Changing a nanobody against a GFA family protein, step by step

The target is a GFA family protein from Alphaproteobacteria. Its site is made of strands, a short helix and nearby loops, where charged side chains lie among small nonpolar ones and exposed backbone.

Target sequence: MITGGCLCGALRYRAEGEPKAQGLCHCRNCQRLTGGGHVGWLCFDATAVAVEGPTRAYATTGGSGRTATRFSCPTCHSIVYGTAEVMPGLINLYAGSLDDTAQFKPQIAIFTRSRPAWDDSSRGLTCFETVPSR

Starting nanobody sequence: QVQLVESGGGSAQPGGSLRLSCAVSGSKKRFNIMGWFRQAPGKQRELVARINTNLNITNYADSVKGRFTISRDNGWNTVYLQSNSLKPEDSAVYYCNVWRFEKESGKLPEYWGQGTQVTVSS

This is the structural model for those sequences.
């Protein structure tokens, strides 16, 4: 069982079972949205995750026209989870939003071509310059 | 008081269809997760289909993908399961299930229907 939420507690979630995948994303959008060198994410079936509380959605569109949407608390601005057209039926919980951060066990890192030199968090992980091939 | 009433079960021939309904009443708050489970004699209850009401995203068991469709009314008071291309393996008691996360208490109020029998002839 995984629980978490935003900084102020207004936006909370609970996830059933185990994540389908866990990793780091070093893409520039993740860097700009969070102010760090990466975002840790835990991927779940969206129907295994219950969310309660207010959200503000922010959608971005890549060169392919595919949309990624991040959901934040409108009060404290914590970005808590995201969805994307390239991940139908899935939800990414952001690892920093976990109540117990020890539950995050990253396996891969994506978009490492954009990793800043000062961010060594993907050392030892299976790394992809963009995304894993299908 | 929350109540779930299933209907639409019955007998079908292989290749036939049934539409199950679950009417949900007695709750002031919308449930976060709504769906259908089934249990055949001698087997564990298994997920058939679920929908996340916040995101309007669905999930299906592999055994029913492409054949079954979960849907709901506009108010989330009724959840449906359109069960097409039925097989004898689909014979089971089908249960409606709803739950939500209450962040203030940390509780997960969860409710089950009484079940409706689906029987597909062999």
């Amino acid at each position: 069982m995984i629980t978490g939420g935003c900084l102020c507690g207004a936006l909370r979630y609970r996830a059933e079972g185990e994540p389908k995948a866990q990793g780091l994303c070093h893409c520039r959008n993740c860097q700009r949205l969070t102010g760090g060198g990466h975002v840790g994410w835990l991927c779940f079936d969206a129907t295994a995750v219950a969310v309660e509380g207010p959200t503000r959605a922010y959608a971005t569109t890549g060169g392919s026209g595919r949309t990624a949407t991040r959901f934040s608390c409108p009060t404290c601005h914590s970005i808590v989870y995201g969805t994307a057209e390239v991940m139908p039926g899935l939800i990414n919980l952001y690892a920093g939003s976990l109540d117990d951060t020890a539950q995050f066990k990253p396996q891969i890192a994506i978009f490492t071509r954009s990793r800043p030199a000062w961010d060594d968090s993907s050392r030892g992980l299976t790394c992809f310059e963009t995304v894993p091939s299908r | 008081q929350v109540q779930l009433v299933e209907s639409g079960g019955g007998s079908a021939q292989p290749g036939g269809s049934l539409r199950l309904s679950c009417a949900v009443s007695g709750s002031k708050k919308r449930f976060n997760i709504m769906g259908w489970f089934r249990q055949a004699p001698g087997k564990q209850r298994e997920l058939v289909a679920r929908i996340n009401t916040n995101l309007n995203i669905t999930n299906y068991a592999d055994s029913v993908k492409g054949r079954f469709t979960i849907s709901r009314d506009n108010g989330w008071n009724t959840v449906y399961l359109q069960s097409n291309s039925l097989k004898p393996e689909d014979s089971a008691v089908y249960y409606c299930n709803v739950w939500r996360f209450e962040k203030e208490s940390g509780k997960l109020p969860e409710y089950w229907g009484q079940g409706t029998q689906v029987t597909v002839s062999s």

All structures and binding effects here are computed, and none is a laboratory measurement. Residues are numbered sequentially along each chain, not by an antibody scheme. Each step alters the best design so far, called the reference, and is compared with it. Changes are always in the nanobody.

The first step is L108I in CDR3, where leucine rests against the target's R14. Predicted binding is much stronger, and this design becomes the reference. Isoleucine keeps the contact, while the nanobody's W99 also reaches R14 and its N54 gains a hydrogen bond to the backbone of target V51. Branching nearer the backbone may settle the loop in a more useful position.

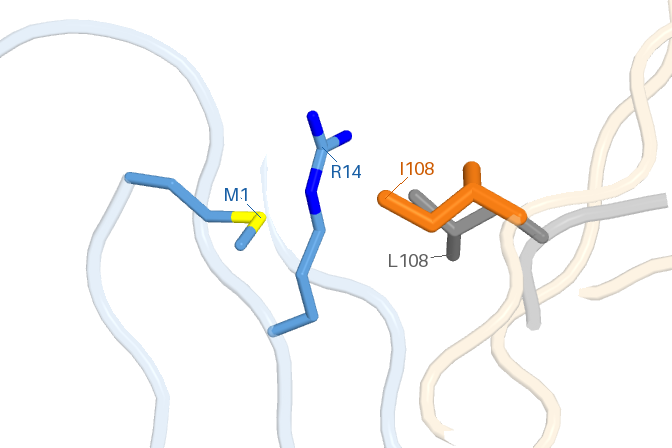
L108I beside target M1 and R14, with the old side chain gray, the new one orange and target residues blue. Here and below, any dashes link polar atoms that lie close in one sampled model; the text goes by what most predictions agree on, which may be fewer bonds.

Next comes N54D/G106N. In CDR2, N54 lies against target V51 and bonds to its backbone, while G106 in CDR3 has no lasting contact. The pair comes out far behind in the prediction and is dropped. D54 only grazes V51, and N106 only grazes target R12. Aspartate lacks asparagine's side-chain hydrogen bond donor, which may matter, but the two changes are not separated here.

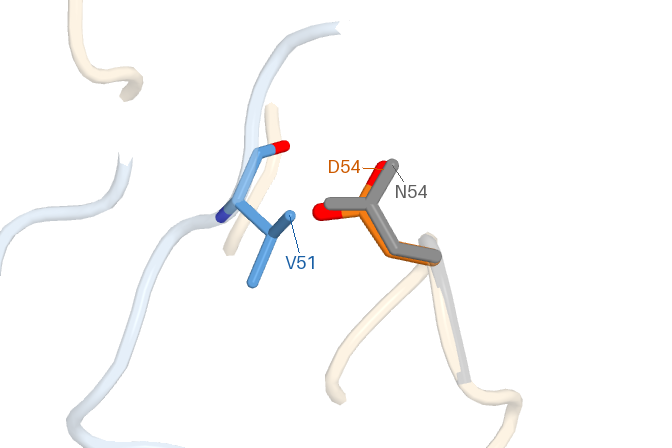
N54D beside target V51.

W99L/E102F/P109D alters CDR3. W99 sits against target R14 and A50, E102 brushes target E52, and P109 makes no regular contact. Predicted binding is much weaker, so the reference stands. The variant has no reliable placement on the target. Losing tryptophan's broad surface or proline's rigidity could be responsible.

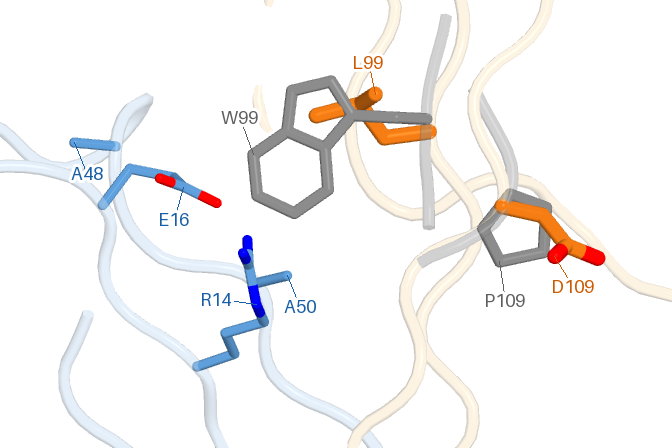
W99L and P109D with target R14, E16, A48 and A50.

In T58A/F101L/G106N, the old T58 skims target T47, F101 lies across target R12, Y13 and R14, and G106 has no stable partner. This design comes out ahead in the prediction and becomes the reference. L101 touches target R12, Y13, A50 and E52. N106 now meets target T3, hydrogen bonds to R12, and bonds through its backbone to R14. The nanobody's L55 and N59 gain contacts with target T83 and G89, though its R50 loses a salt bridge to target E16 and W99 leaves R14. The smaller leucine may let N106 approach more closely than before, but no single change can be credited.

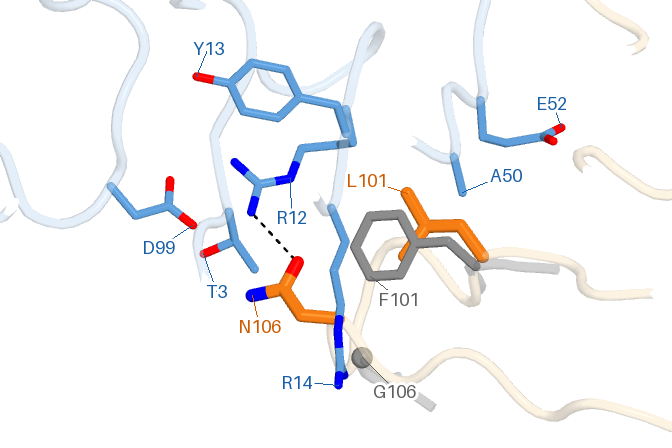
F101L and G106N with target T3, R12, Y13, R14, A50 and E52.

N54D is now tried alone, replacing an asparagine that rests on target V51. The prediction puts it far behind, and it is not kept. D54 scarcely reaches V51, and the nanobody's N106 loses its contacts with target T3 and R12, although its R50 regains the salt bridge. In this background, a charge beside nonpolar valine seems to disturb the fit well beyond CDR2.

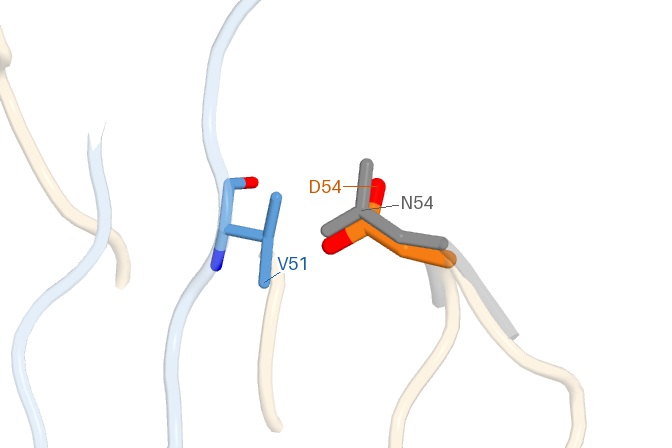
N54D next to target V51.

N32F replaces a CDR1 asparagine that touches target A50 and hydrogen bonds to target E52 and the V51 backbone. Predicted binding weakens sharply, leaving the reference in place. No dependable bound arrangement emerges. Phenylalanine's side chain cannot form those bonds and is probably too large to sit so near the strand.

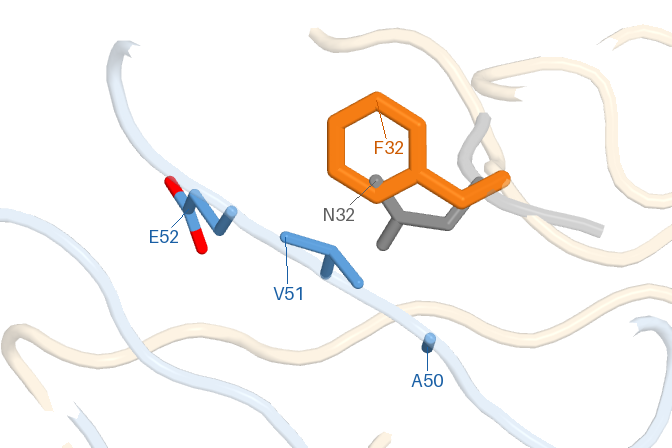
N32F with target A50, V51 and E52.

L55F/I57F/N59H puts rings into CDR2. L55 nestles against target F71, T83 and I91, and I57 against target A46 and G89. N59 touches target T47 and hydrogen bonds to target D45 and the G89 backbone. The variant comes out far behind in the prediction and is discarded. Its position on the target is uncertain, but crowding and the loss of asparagine's bonding geometry are plausible causes.

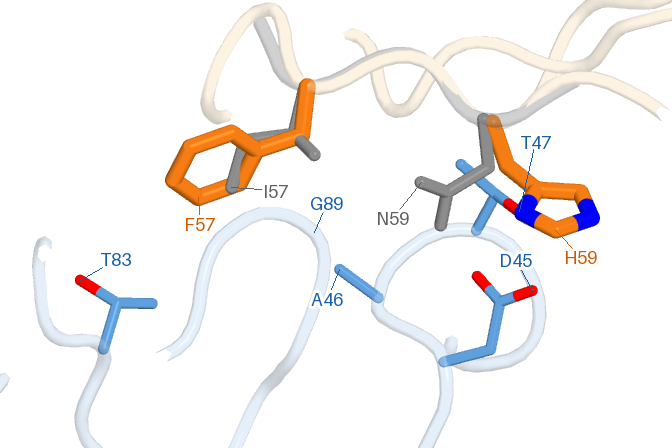
N59H and I57F, laid onto the earlier design's pose, with target D45, A46, T47, T83 and G89.

A58V/N59Q/I108P changes A58, which skims target T47, N59, which bonds to target D45 and G89, and I108, which leans on target R14. Predicted binding is far weaker, and the reference holds. There is no trustworthy complex to inspect. Glutamine keeps the amide but may hold it too far out, while proline could bend CDR3 away from its partner.

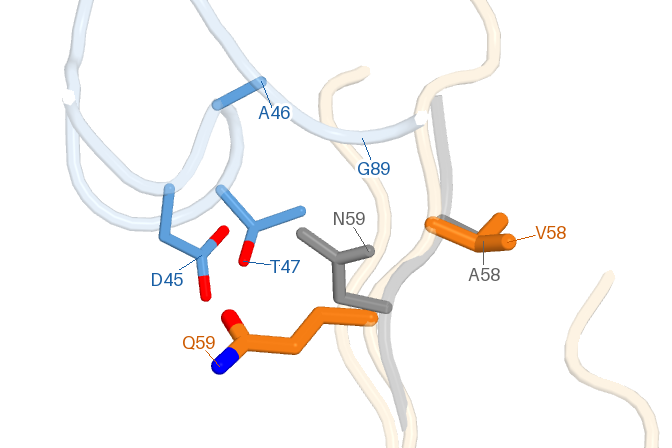
N59Q and A58V, laid onto the earlier design's pose, with target D45, A46, T47 and G89.

N52F replaces a CDR2 asparagine that sits against target T47 and hydrogen bonds to the backbone of target A46 and V49. It falls far behind in the prediction and is set aside. The nanobody cannot be placed with confidence. A bulky ring would likely cover those backbone groups while leaving them without a bonding partner.

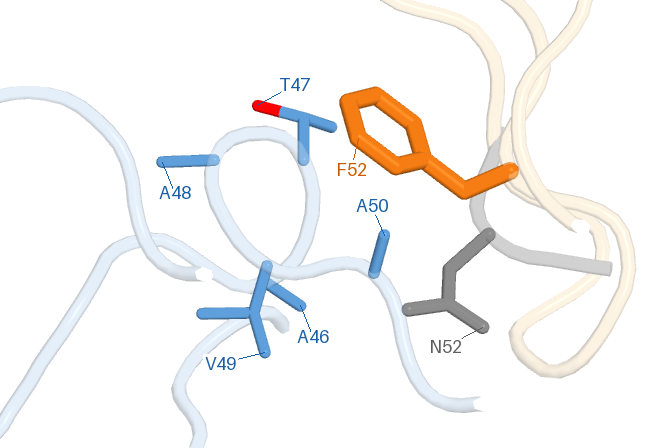
N52F with target A46, T47, A48, V49 and A50.

N54D/R100K/P109L changes the asparagine on target V51 along with two CDR3 residues that lack persistent contacts. Predicted binding is stronger, and all three changes enter the reference. D54 stays against V51, K100 forms a salt bridge with target E52, and L109 finds no steady partner. The nanobody's I108 picks up target E16, while its L101 leaves target R12. Since N54D alone does badly on the same reference, one or both CDR3 changes must offset it. The new salt bridge is the likeliest explanation.

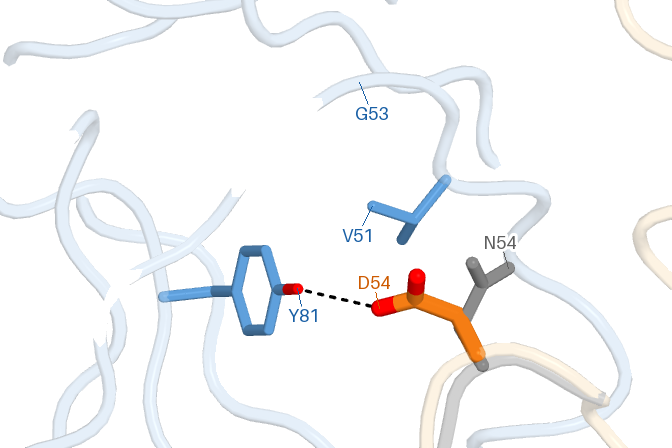
N54D with target V51, G53 and Y81.

In R30S/L101D, the old R30 in CDR1 brushes target V51 and E52, and L101 rests on target Y13 and A50. The result is much weaker predicted binding, so neither change stays. The model gives no convincing placement. Aspartate would bring a negative charge onto a nonpolar patch near target E52, a likely penalty, though R30S may contribute.

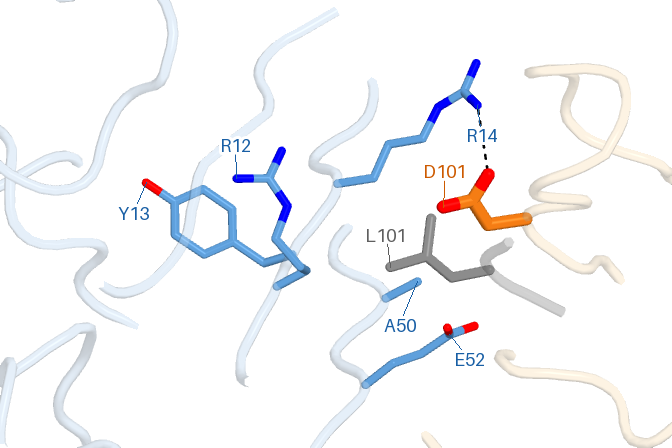
L101D with target R12, Y13, R14, A50 and E52.

L55Q/I108V exchanges the leucine on target F71, T83 and I91 and the isoleucine on target R14 and E16. The pair comes out far behind in the prediction and is not carried forward. Q55 keeps F71 and touches and hydrogen bonds to target Y81, but gives up T83 and I91. V108 holds only R14. The nanobody's W99 also loses contact with target A48, and its K100 salt bridge disappears. A new hydrogen bond apparently does not repay these losses.

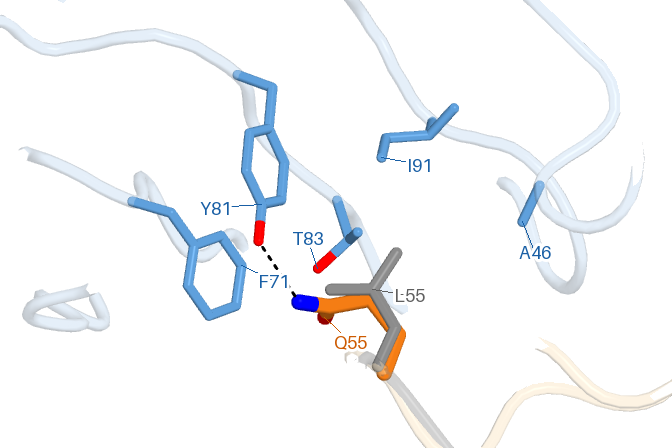
L55Q with target A46, F71, Y81, T83 and I91.

I51L/N52G/N106D follows. I51 grazes target T47, N52 bonds to the backbone of target A46 and V49, and N106 engages target T3, R12 and R14. Predicted binding is much weaker, and the reference is unchanged. No clear bound position is found. Glycine removes the amide at position 52, as phenylalanine does, which suggests a shared cause, although the other changes cannot be excluded.

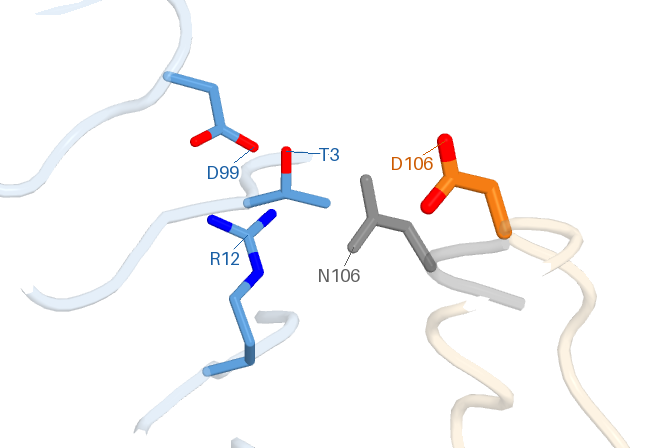
N106D, laid onto the earlier design's pose, with target T3, R12 and D99.

R30Y/I57P/L101Y spans all three CDRs. R30 lightly touches target V51 and E52, I57 covers target A46 and G89, and L101 sits on target Y13 and A50. In the prediction this variant trails by a wide margin, and it is dropped. Its contacts cannot be read reliably. Proline may distort CDR2, and tyrosine may fit less well than leucine, though earlier designs accommodate phenylalanine there.

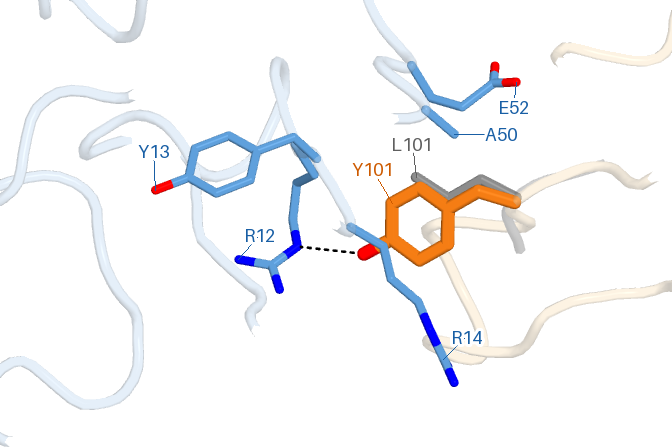
L101Y with target R12, Y13, R14, A50 and E52.

K29F/D54A replaces two charged residues. K29 in CDR1 pairs with target E52 in the starting design but has no lasting contact by now, and D54 lies on target V51. Predicted binding is stronger, making this the reference. F29 has no regular partner, and A54 keeps V51. The nanobody's L101 gains target R12 and R14, while its I108 lets go of target E16. Alanine plausibly suits valine better than a carboxylate does, but the contacts do not reveal what F29 contributes.

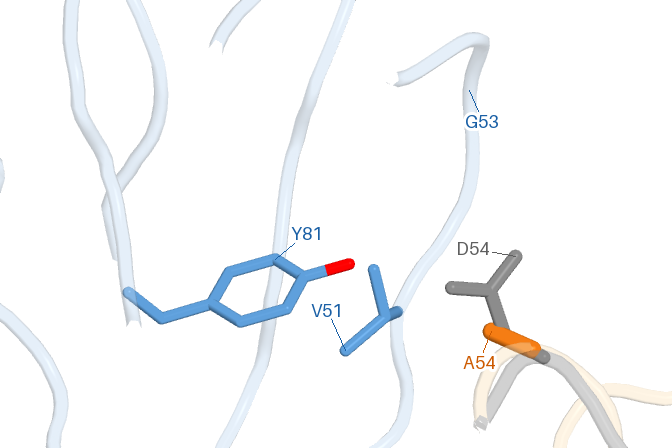
D54A with target V51, G53 and Y81.

I33H replaces a CDR1 isoleucine lying against target T47 and A50. It comes out far behind in the prediction and is not adopted. The complex is too uncertain to show new contacts. Histidine's flat, polar ring is probably a poor match for the methyl groups that isoleucine covers.

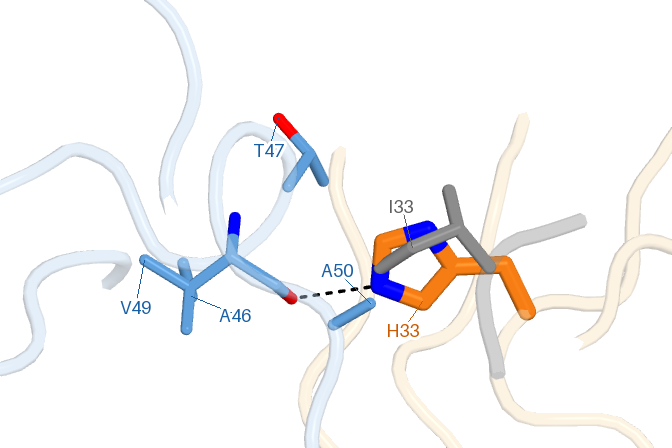
I33H with target A46, T47, V49 and A50.

The best design overall carries K29F/N54A/T58A/R100K/F101L/G106N/L108I/P109L. Its predicted binding is much stronger than that of the starting nanobody, and its interface is modelled with confidence.

Final sequence: QVQLVESGGGSAQPGGSLRLSCAVSGSKFRFNIMGWFRQAPGKQRELVARINTALNIANYADSVKGRFTISRDNGWNTVYLQSNSLKPEDSAVYYCNVWKLEKESNKILEYWGQGTQVTVSS

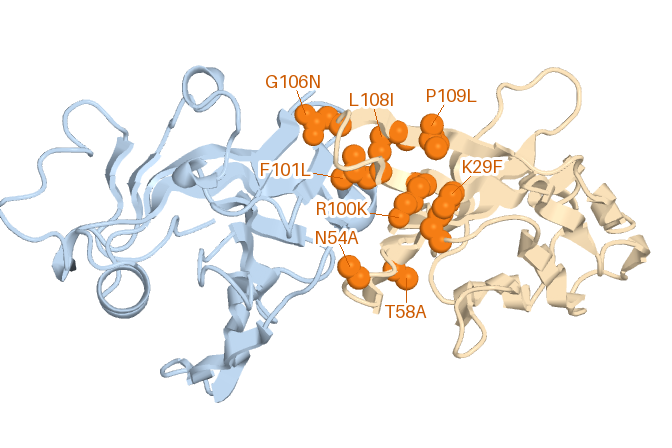
The whole final complex, with the target pale blue, the nanobody pale orange and side chains that differ from the start as orange spheres.

Against this target, the predictions favor compact amides where backbone and charged groups are within reach. The nanobody's N32 bonds to target V51 and E52, N52 to target A46 and V49, N59 to target D45 and G89, and N106 to target R12 and R14. Lysine at position 100 complements target E52, and the nanobody's K103 bonds to the backbone of target A10.

Around these polar contacts, the predictions favor mostly aliphatic side chains: I33 on target T47 and A50, A54 on target V51, L55 on target F71, T83 and I91, I57 on target A46 and G89, L101 across the target strands bearing Y13 and A50, and I108 on target R14. The nanobody's W99 supplies a broader surface against target E16.

The clearest things to avoid, because they fare badly in the predictions as single changes, are rings at nanobody positions 32, 33 and 52. Aspartate at 54 is risky and depends on what accompanies it. Evidence from combined changes is less direct, but it argues against a charge at 101, a polar residue at 55, a smaller one at 99, replacement of N59, and proline at 57 or 108.